The target is a peptidoglycan-associated lipoprotein from Acidobacteriota.

Target sequence: MRVSKSLTPLSLSALLAVGLGVACSKPKPAPAPAPAPAPAPVAAPAPAPAPAGPTAEELAQQRRDAEMKQYAADKAAALKNIHFDFDKSDIMESDRPTLQGIADFMKKYSDVKIQVAGNCDERGTNEYNLALGNRRAAAALDYLKGLGVDESRVSTISYGKEKPLCSDSNEACWSQNRRDEFTATTEHVAQ

Starting antibody Fv, numbered sequentially along each chain: VH: QVHLVQSGAEVKKPGASVKVSCKASGYTSPDNLIHWVRQAPGQRLEWMGWIEVGEGKTRYSQKFQDRVTITRDTSASTAYMELSSLRSEDTAVYYCALQRIGEGIDTLDIWGQGTMVTVSS VL: DIVMTQSPDSLAVSLGERATINCKSSQNLLDIYDQKNYLAWYQQKPGQPPKLLFYWASTRASGVPDRFSGSGSGTDFTLTISSLQAEDVAVYYCHQYYALPQTFGGGTKVEIK

Backbone model:
Amino acid sequence: MRVSKSLTPLSLSALLAVGLGVACSKPKPAPAPAPAPAPAPVAAPAPAPAPAGPTAEELAQQRRDAEMKQYAADKAAALKNIHFDFDKSDIMESDRPTLQGIADFMKKYSDVKIQVAGNCDERGTNEYNLALGNRRAAAALDYLKGLGVDESRVSTISYGKEKPLCSDSNEACWSQNRRDEFTATTEHVAQ
Amino acid sequence: QVHLVQSGAEVKKPGASVKVSCKASGYTSPDNLIHWVRQAPGQRLEWMGWIEVGEGKTRYSQKFQDRVTITRDTSASTAYMELSSLRSEDTAVYYCALQRIGEGIDTLDIWGQGTMVTVSS
Amino acid sequence: DIVMTQSPDSLAVSLGERATINCKSSQNLLDIYDQKNYLAWYQQKPGQPPKLLFYWASTRASGVPDRFSGSGSGTDFTLTISSLQAEDVAVYYCHQYYALPQTFGGGTKVEIK
């Protein structure tokens, strides 16, 4: 059934009874209201022109929003990890396109700064791997510098073996941990 | 040149423990790993575990994890492997082998001479 | 555990002839990032420790004669002695160091026919 759209007439009766409740709250008389008789509402509802399209400020905001969306996509596509052979800090041939992509991204967004974090697998001491991570981060910085990136826009850090992506005792995991990570430390801002 | 010199042969009864030493002569980095590998007569080599010399971090084969302890004494340039609750099937030659970190070689190129451990009643 | 299977178990070869030793792993030993196979070969003579012949499947260890070669990728690997010499009589082991526990093949005994 049927329940019904109690649009019921009761809706109206309920409302009408409410008048009491409001009157019962007796605040002290407020200071005299001062509003001068309002300006005549001259502009009767002259038919508001249909929105003729976005204002100049609305168009500018749409452009900035689109630019920030493009920036986020470009950043995600560019800032990928690079990897290293066991016990080495040389840039692998297979990672040169990744570093070129990072350099291109930084040239497109000249206000962006990044950090390169060098990382190692579990083998070796913390001290050795901190130094190896520093060499891995420095190698990426030097490569980016050779691609025309201003080194003042790139900082380096080493996590050694302290920030593993995985902890399995096999080469699939160790090779993932032998990496540099790239993160934006100063983000692009659309003007 | 690095050489690994192991302690001498041992004869043990079932239920006993054995502790084999492996002394490195020549320069060895504290970053290096010392592996322990055994070989029963006529059988394949069997990896037991390793120790990272500088920090003492170990990894064990699960087969041996409840009976093997690998340790080191950095001042003596010596690693030790102790196997407890010995059984006759633990009769084997026990080798130490070096994996050199910092040299770019990712496997075992320097081996001790081996230590024969015989478990018999 | 990665199982390493060698064939044959023994091999008799005339001096100067080719000896071929096969090794299969139960898992892929090729790392996608560095494109290296984590497979080694060892030679062992009686009373002696193993001697490293090859690592990364085909990289020759120092002092290993040119008649030895290592090949293969993934799960199938081969050690070849192109012209067998008397001093090559030994047991040969393959070894995976891709994952812990590291594991060895059962060995191939090479003899003079």

All structures and binding effects here are computed estimates that only experiments could confirm.

## Round 1: VH 59 and 101

VH R59→K changed a CDR-H2 residue that formed a salt bridge with target E122 and a hydrogen bond with S169. VH I101→F changed a CDR-H3 residue lying against target F86 and Y128. The pair ranked higher and became the working design.

K59 kept the arginine's contacts, while F101 additionally reached target D87, R123 and G124. VH D106 lost its salt bridge to target R123, and VH E103 its backbone bond to D87. The broad ring probably filled this partly aromatic patch better, although neither mutation was tested alone.

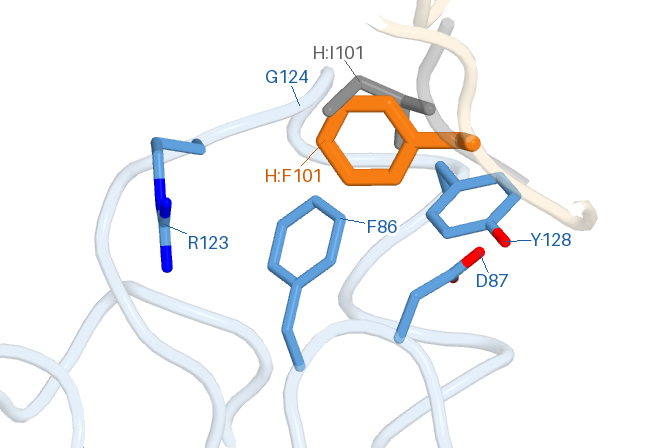
VH I101→F beside target F86, R123 and Y128, with the old side chain gray, the new one orange and target residues blue. Dashes in these pictures mark polar contacts in a single prediction; some don't hold up in repeat predictions, and the text doesn't count them.

## Round 2: VH 52 and VL 38

VH E52→L replaced an acid resting on target G124, and VL Y38→K replaced a CDR-L1 tyrosine hydrogen-bonded to target E171. Together they were predicted to strengthen binding, and both were carried forward.

L52 covered target G124 and T125, and K38 formed a salt bridge with E171, despite lying near the positive R178. Burying leucine instead of a charge may have helped, as may the new ion pair.

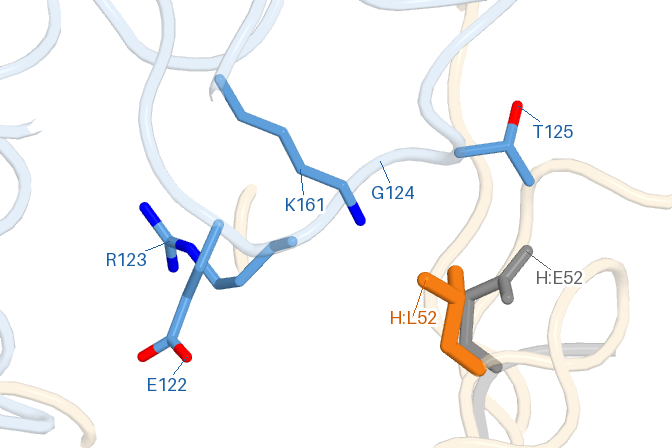
VH E52→L near target R123, G124 and T125.

## Round 3: VH 101 and VL 99

VH F101→L removed the ring between target F86 and Y128, while VL A99→S added a hydroxyl where CDR-L3 touched target N170. The variant ranked far lower and was dropped.

No reliable binding mode emerged. Lost aromatic contact is a plausible cause, but the serine may also have contributed.

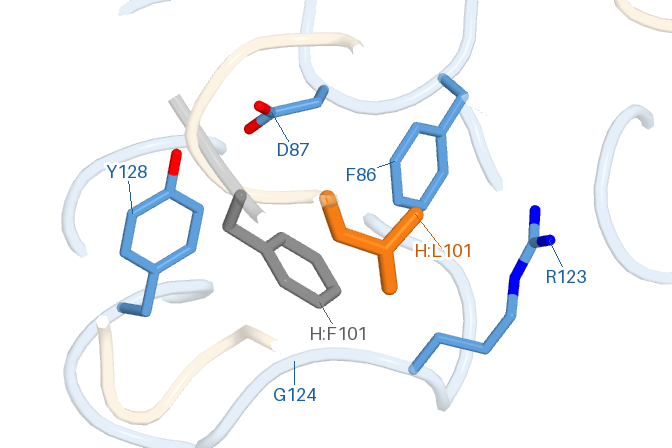
VH F101→L, overlaid on the earlier pose, with target F86 and Y128.

## Round 4: VH 102

VH G102→A added a methyl group to a residue whose backbone hydrogen-bonded to target D87 and Y128. This was predicted to destabilize the complex greatly, so glycine stayed.

A102 lost both bonds and only grazed D87, and VH L52 slipped off target T125. The loop probably needed glycine's small size or backbone freedom to approach so closely.

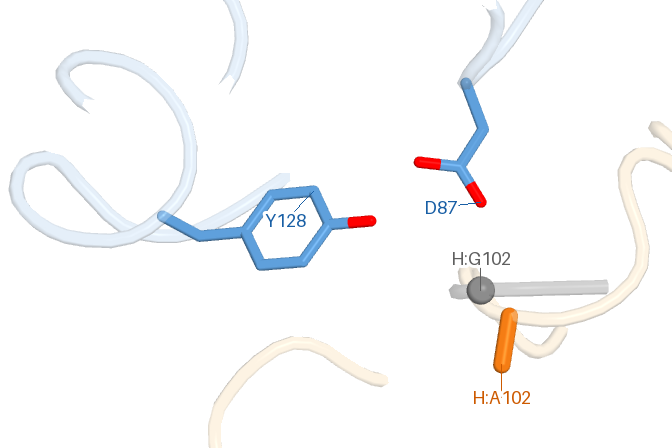
VH G102→A beside target D87 and Y128.

## Round 5: VH 55 and VL 36

VH E55→R altered a glutamate that touched target T125, hydrogen-bonded to the N126 backbone and paired with K161. VL K36→Y altered the salt-bridge partner of target D85. The combination was predicted to be severely damaging and was discarded.

The complex could not be modelled with confidence. Both mutations removed a complementary charge, and arginine would probably repel target K161.

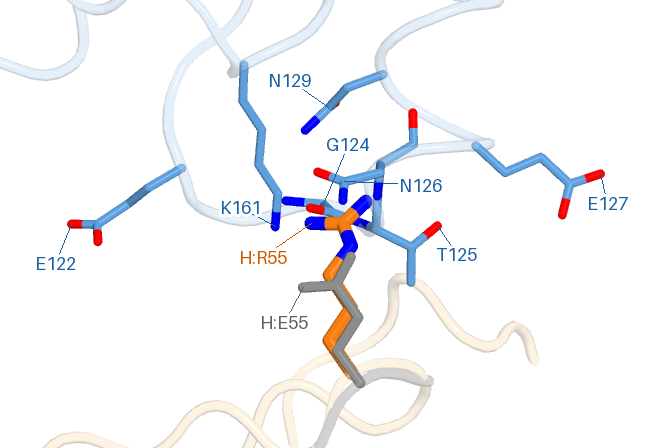
VH E55→R, overlaid on the earlier pose, near target T125, N126 and K161.

## Round 6: VH 54 and 101

VH G54→A enlarged a residue that skimmed target T125, and VH F101→Y added a hydroxyl to the ring spanning target F86, R123 and Y128. The variant was predicted to bind worse and was not kept.

A54 remained peripheral. Y101 retained the ring's contacts and hydrogen-bonded to the backbone of target R123 and G124, but VH G102 lost its bond to Y128. The new bonds may not have repaid the cost of burying a hydroxyl, or alanine may have strained CDR-H2.

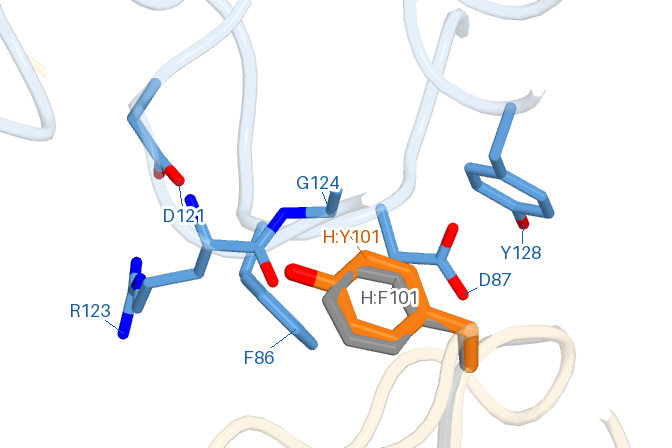
VH F101→Y among target F86, R123, G124 and Y128.

## Round 7: VH 31 and VL 38

VH D31→M replaced a CDR-H1 residue that hydrogen-bonded to target T125 and touched Y128. VL K38→R changed the partner of target E171. This pair ranked lower, leaving the working design unchanged.

The binder shifted. M31 contacted target F86, R123, G124 and Y128 but lost the T125 bond, while R38 kept the salt bridge. VH L33 and W50 left target R123, and VH L52 left G124, so the methionine's contacts may have come at the expense of the existing fit.

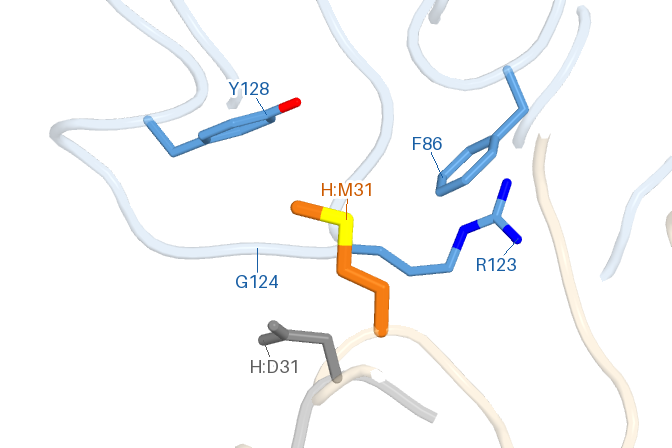
VH D31→M, with the old binder overlaid on the new pose, near target F86, R123 and Y128.

## Round 8: VH 101 and 104

VH F101→P removed the ring from the target's F86/Y128 patch, and VH G104→K placed a long side chain where glycine had brushed target F86, D87 and K88. Binding was predicted to weaken sharply, and neither mutation was retained.

The model gave no dependable placement. Either change could have distorted CDR-H3, since proline restricts the backbone and lysine needs much more room than glycine.

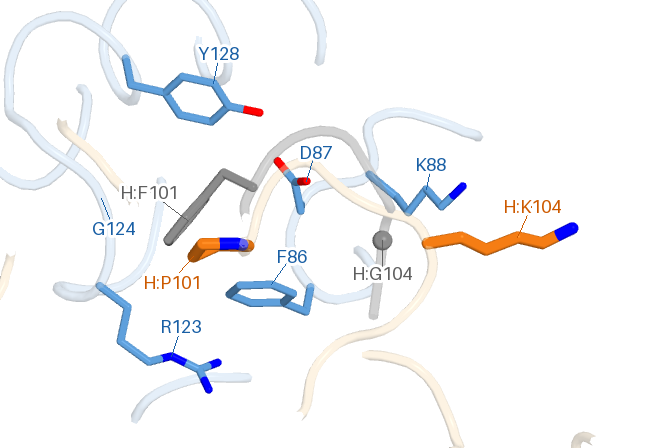
VH F101→P and G104→K, overlaid on the earlier pose, with target F86, D87, K88 and Y128.

## Round 9: VH 55 and VL 98

VH E55→D shortened the acid that reached target N126 and K161. VL Y98→V changed a CDR-L3 residue that lay against target E171 and shared a backbone hydrogen bond with it. The variant ranked far lower and was set aside.

Its binding mode was uncertain. Aspartate preserved the charge but may have lacked the reach, and valine offered less surface than tyrosine.

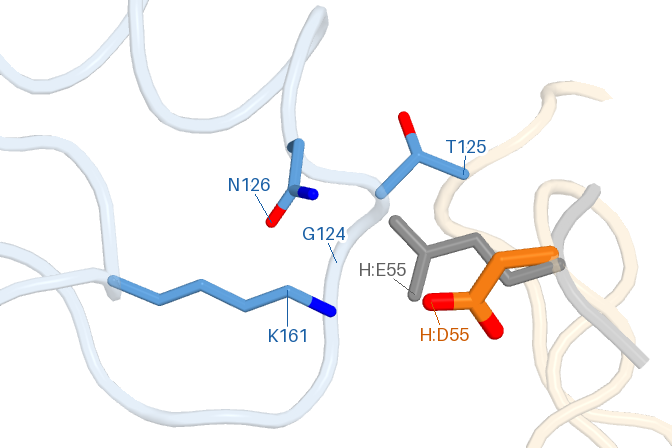
VH E55→D, overlaid on the earlier pose, near target N126 and K161.

## Round 10: VH 55 and VL 98

VH E55→L made the partner of target K161 nonpolar, and VL Y98→T put a small polar residue beside target E171. These were predicted to destabilize the complex severely and were rejected.

Again, no trustworthy structure resulted. Leucine could not have supplied glutamate's polar contacts, but E55 and Y98 were never changed singly, so their separate importance remained unresolved.

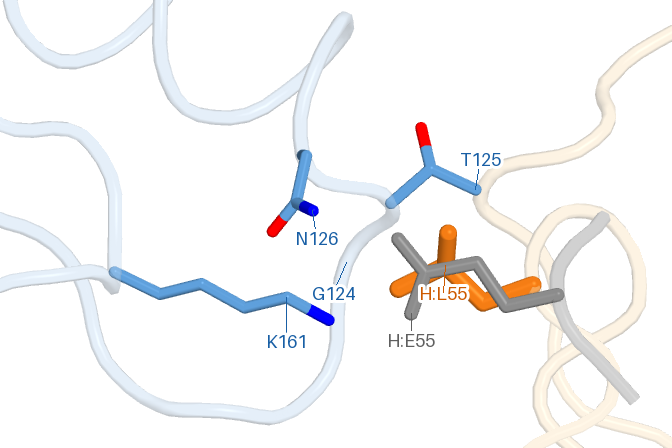
VH E55→L, overlaid on the earlier pose, near target T125, N126 and K161.

## Round 11: VH 30 and 101

VH P30→F introduced bulk at a CDR-H1 position in faint contact with target T125. VH F101→I restored the original residue at the target's F86/Y128 patch. The design was predicted to bind much worse and was abandoned.

It could not be placed reliably. Isoleucine had supported an interface in the starting design, so the disruption may have involved reshaping of CDR-H1 as well as the missing ring at 101.

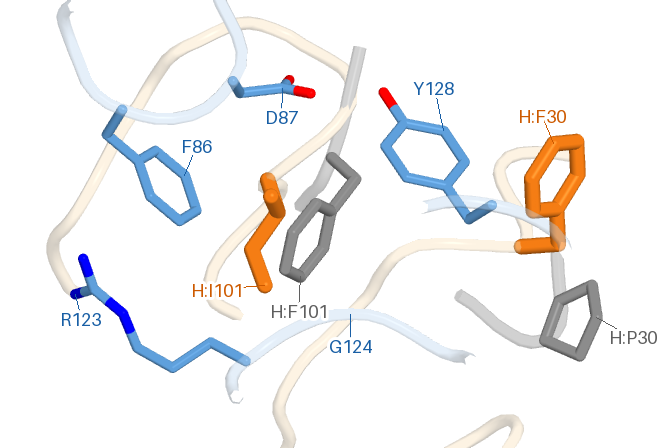
VH F101→I and P30→F, overlaid on the earlier pose, with target F86, G124 and Y128.

## Round 12: VH 101

VH F101→Q exchanged the ring touching target F86, D87, R123, G124 and Y128 for a polar amide. It was predicted to weaken binding, and phenylalanine remained.

Q101 hydrogen-bonded to the target R123 backbone and still lay against Y128, but lost the other contacts. This isolated change suggested that broad nonpolar coverage was worth more here than an added hydrogen bond.

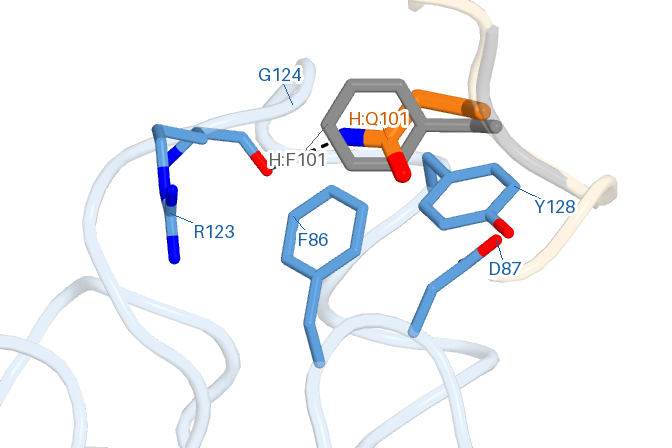
VH F101→Q among target F86, R123 and Y128.

## Round 13: VH 52

VH L52→D put an acid in place of the leucine covering target G124 and T125. The mutation was predicted to be highly damaging and was not adopted.

D52 stayed against G124 and hydrogen-bonded to its backbone, but lost T125. Stripping water from a carboxylate without giving it a salt bridge was probably costly, consistent with leucine's replacement of glutamate in round 2.

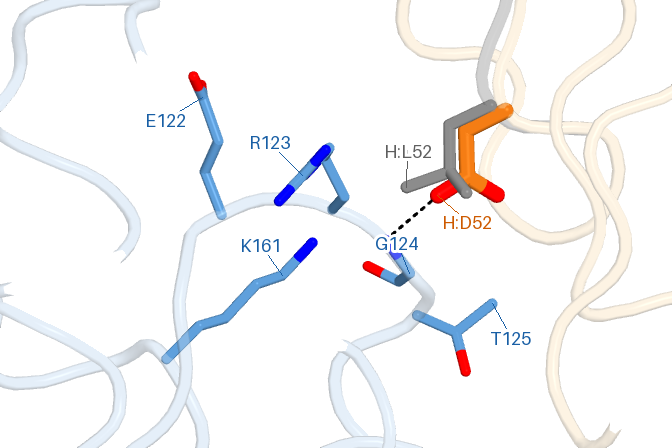
VH L52→D beside target G124 and T125.

## Round 14: VL 34

VL D34→S removed a CDR-L1 charge that paired with target R178 but also sat near the acidic D85 and E171. The change was predicted to be advantageous and entered the working design.

S34 still touched target D85, VL K36 settled against D85, and VL D31 took over the R178 salt bridge. Relieving repulsion while preserving that pairing probably outweighed both the loss of VH G102's bond to target Y128 and VL D31's new proximity to D85.

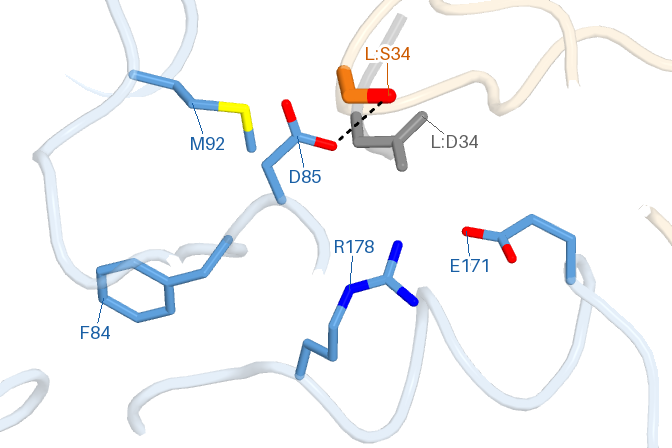
VL D34→S near target D85, E171 and R178.

## Round 15: VH 52 and VL 33

VH L52→D again changed the residue over target G124 and T125, now alongside VL Y33→D, which removed a ring lying against target H83, S175 and Q176. The pair ranked lower and was not carried forward.

D52 behaved as before, and D33 retained only H83. Reduced coverage probably hurt, though the contacts did not explain why the drop was smaller than in round 13.

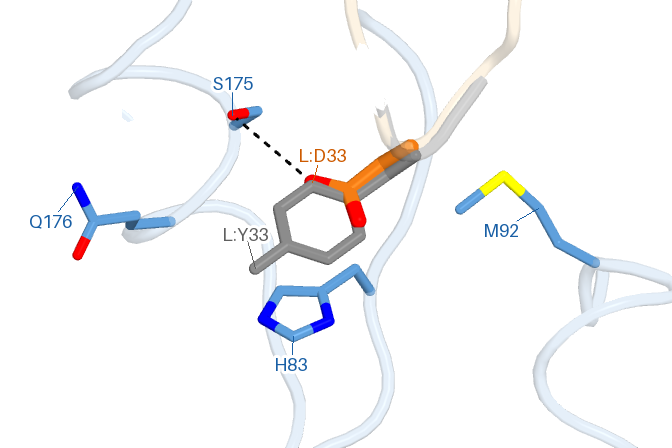
VL Y33→D near target H83, S175 and Q176.

## Round 16: VH 103

VH E103→L replaced a CDR-H3 acid that had only marginal contact with target D87. It was predicted to be tolerated, ranking about the same, and the working design kept glutamate.

The backbones of VH L103 and G104 hydrogen-bonded to target D87, and VH G102 regained its Y128 bond. However, VH D106 approached the like-charged target E171, and VL S34 left D85. The side chain at 103 seemed to matter little.

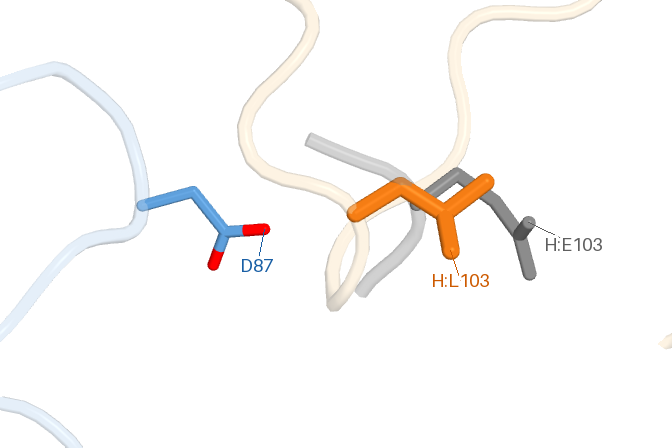
VH E103→L beside target D87.

## Round 17: VL 34 and 36

VL S34→K lengthened a residue touching target D85, and VL K36→R changed that aspartate's salt-bridge partner. The variant was predicted to bind worse and was dropped.

K34 spread across target H83, F84, D85 and M92, hydrogen-bonding to the H83 backbone and pairing with D95. R36 kept its salt bridge. These richer contacts did not account for the decline.

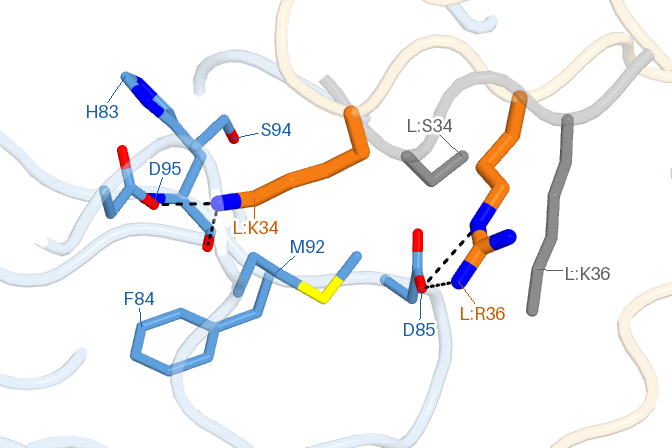
VL S34→K and K36→R near target H83, D85, M92 and D95.

## The resulting design

The best design came from round 14 and carried VH E52→L, R59→K and I101→F with VL D34→S and Y38→K. It ranked far higher than the start and had a confidently predicted interface.

Final sequence: VH: QVHLVQSGAEVKKPGASVKVSCKASGYTSPDNLIHWVRQAPGQRLEWMGWILVGEGKTKYSQKFQDRVTITRDTSASTAYMELSSLRSEDTAVYYCALQRFGEGIDTLDIWGQGTMVTVSS VL: DIVMTQSPDSLAVSLGERATINCKSSQNLLDIYSQKNKLAWYQQKPGQPPKLLFYWASTRASGVPDRFSGSGSGTDFTLTISSLQAEDVAVYYCHQYYALPQTFGGGTKVEIK

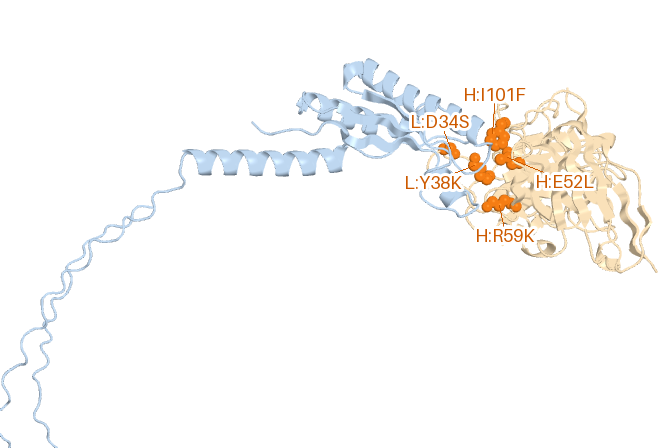
The final complex, with the target pale blue, the binder pale orange and side chains that differ from the start as orange spheres.

## What this target wants

The predictions favored nonpolar coverage of the target surface around F86, R123–T125 and Y128, with phenylalanine at VH 101 and leucine at VH 52. Glycine at VH 102 appeared to let the backbone reach target D87.

Around this core, the preferred design matched charges: VH E55 with target K161, VH K59 with E122, VL K36 with D85, VL K38 with E171 and VL D31 with R178. A small neutral residue suited VL 34. Tyrosines at VL 33 and 98 supplied further contact, and the backbones of VL 98 and 100 bonded to target E171 and S169. Support for most of these positions came only from paired mutations or modelled contacts.

The clearest things to avoid, by prediction, were aspartate at VH 52 or VL 34, a polar amide at VH 101 and even a methyl group at VH 102. Extra hydrogen bonds or salt bridges did not by themselves make a design rank higher.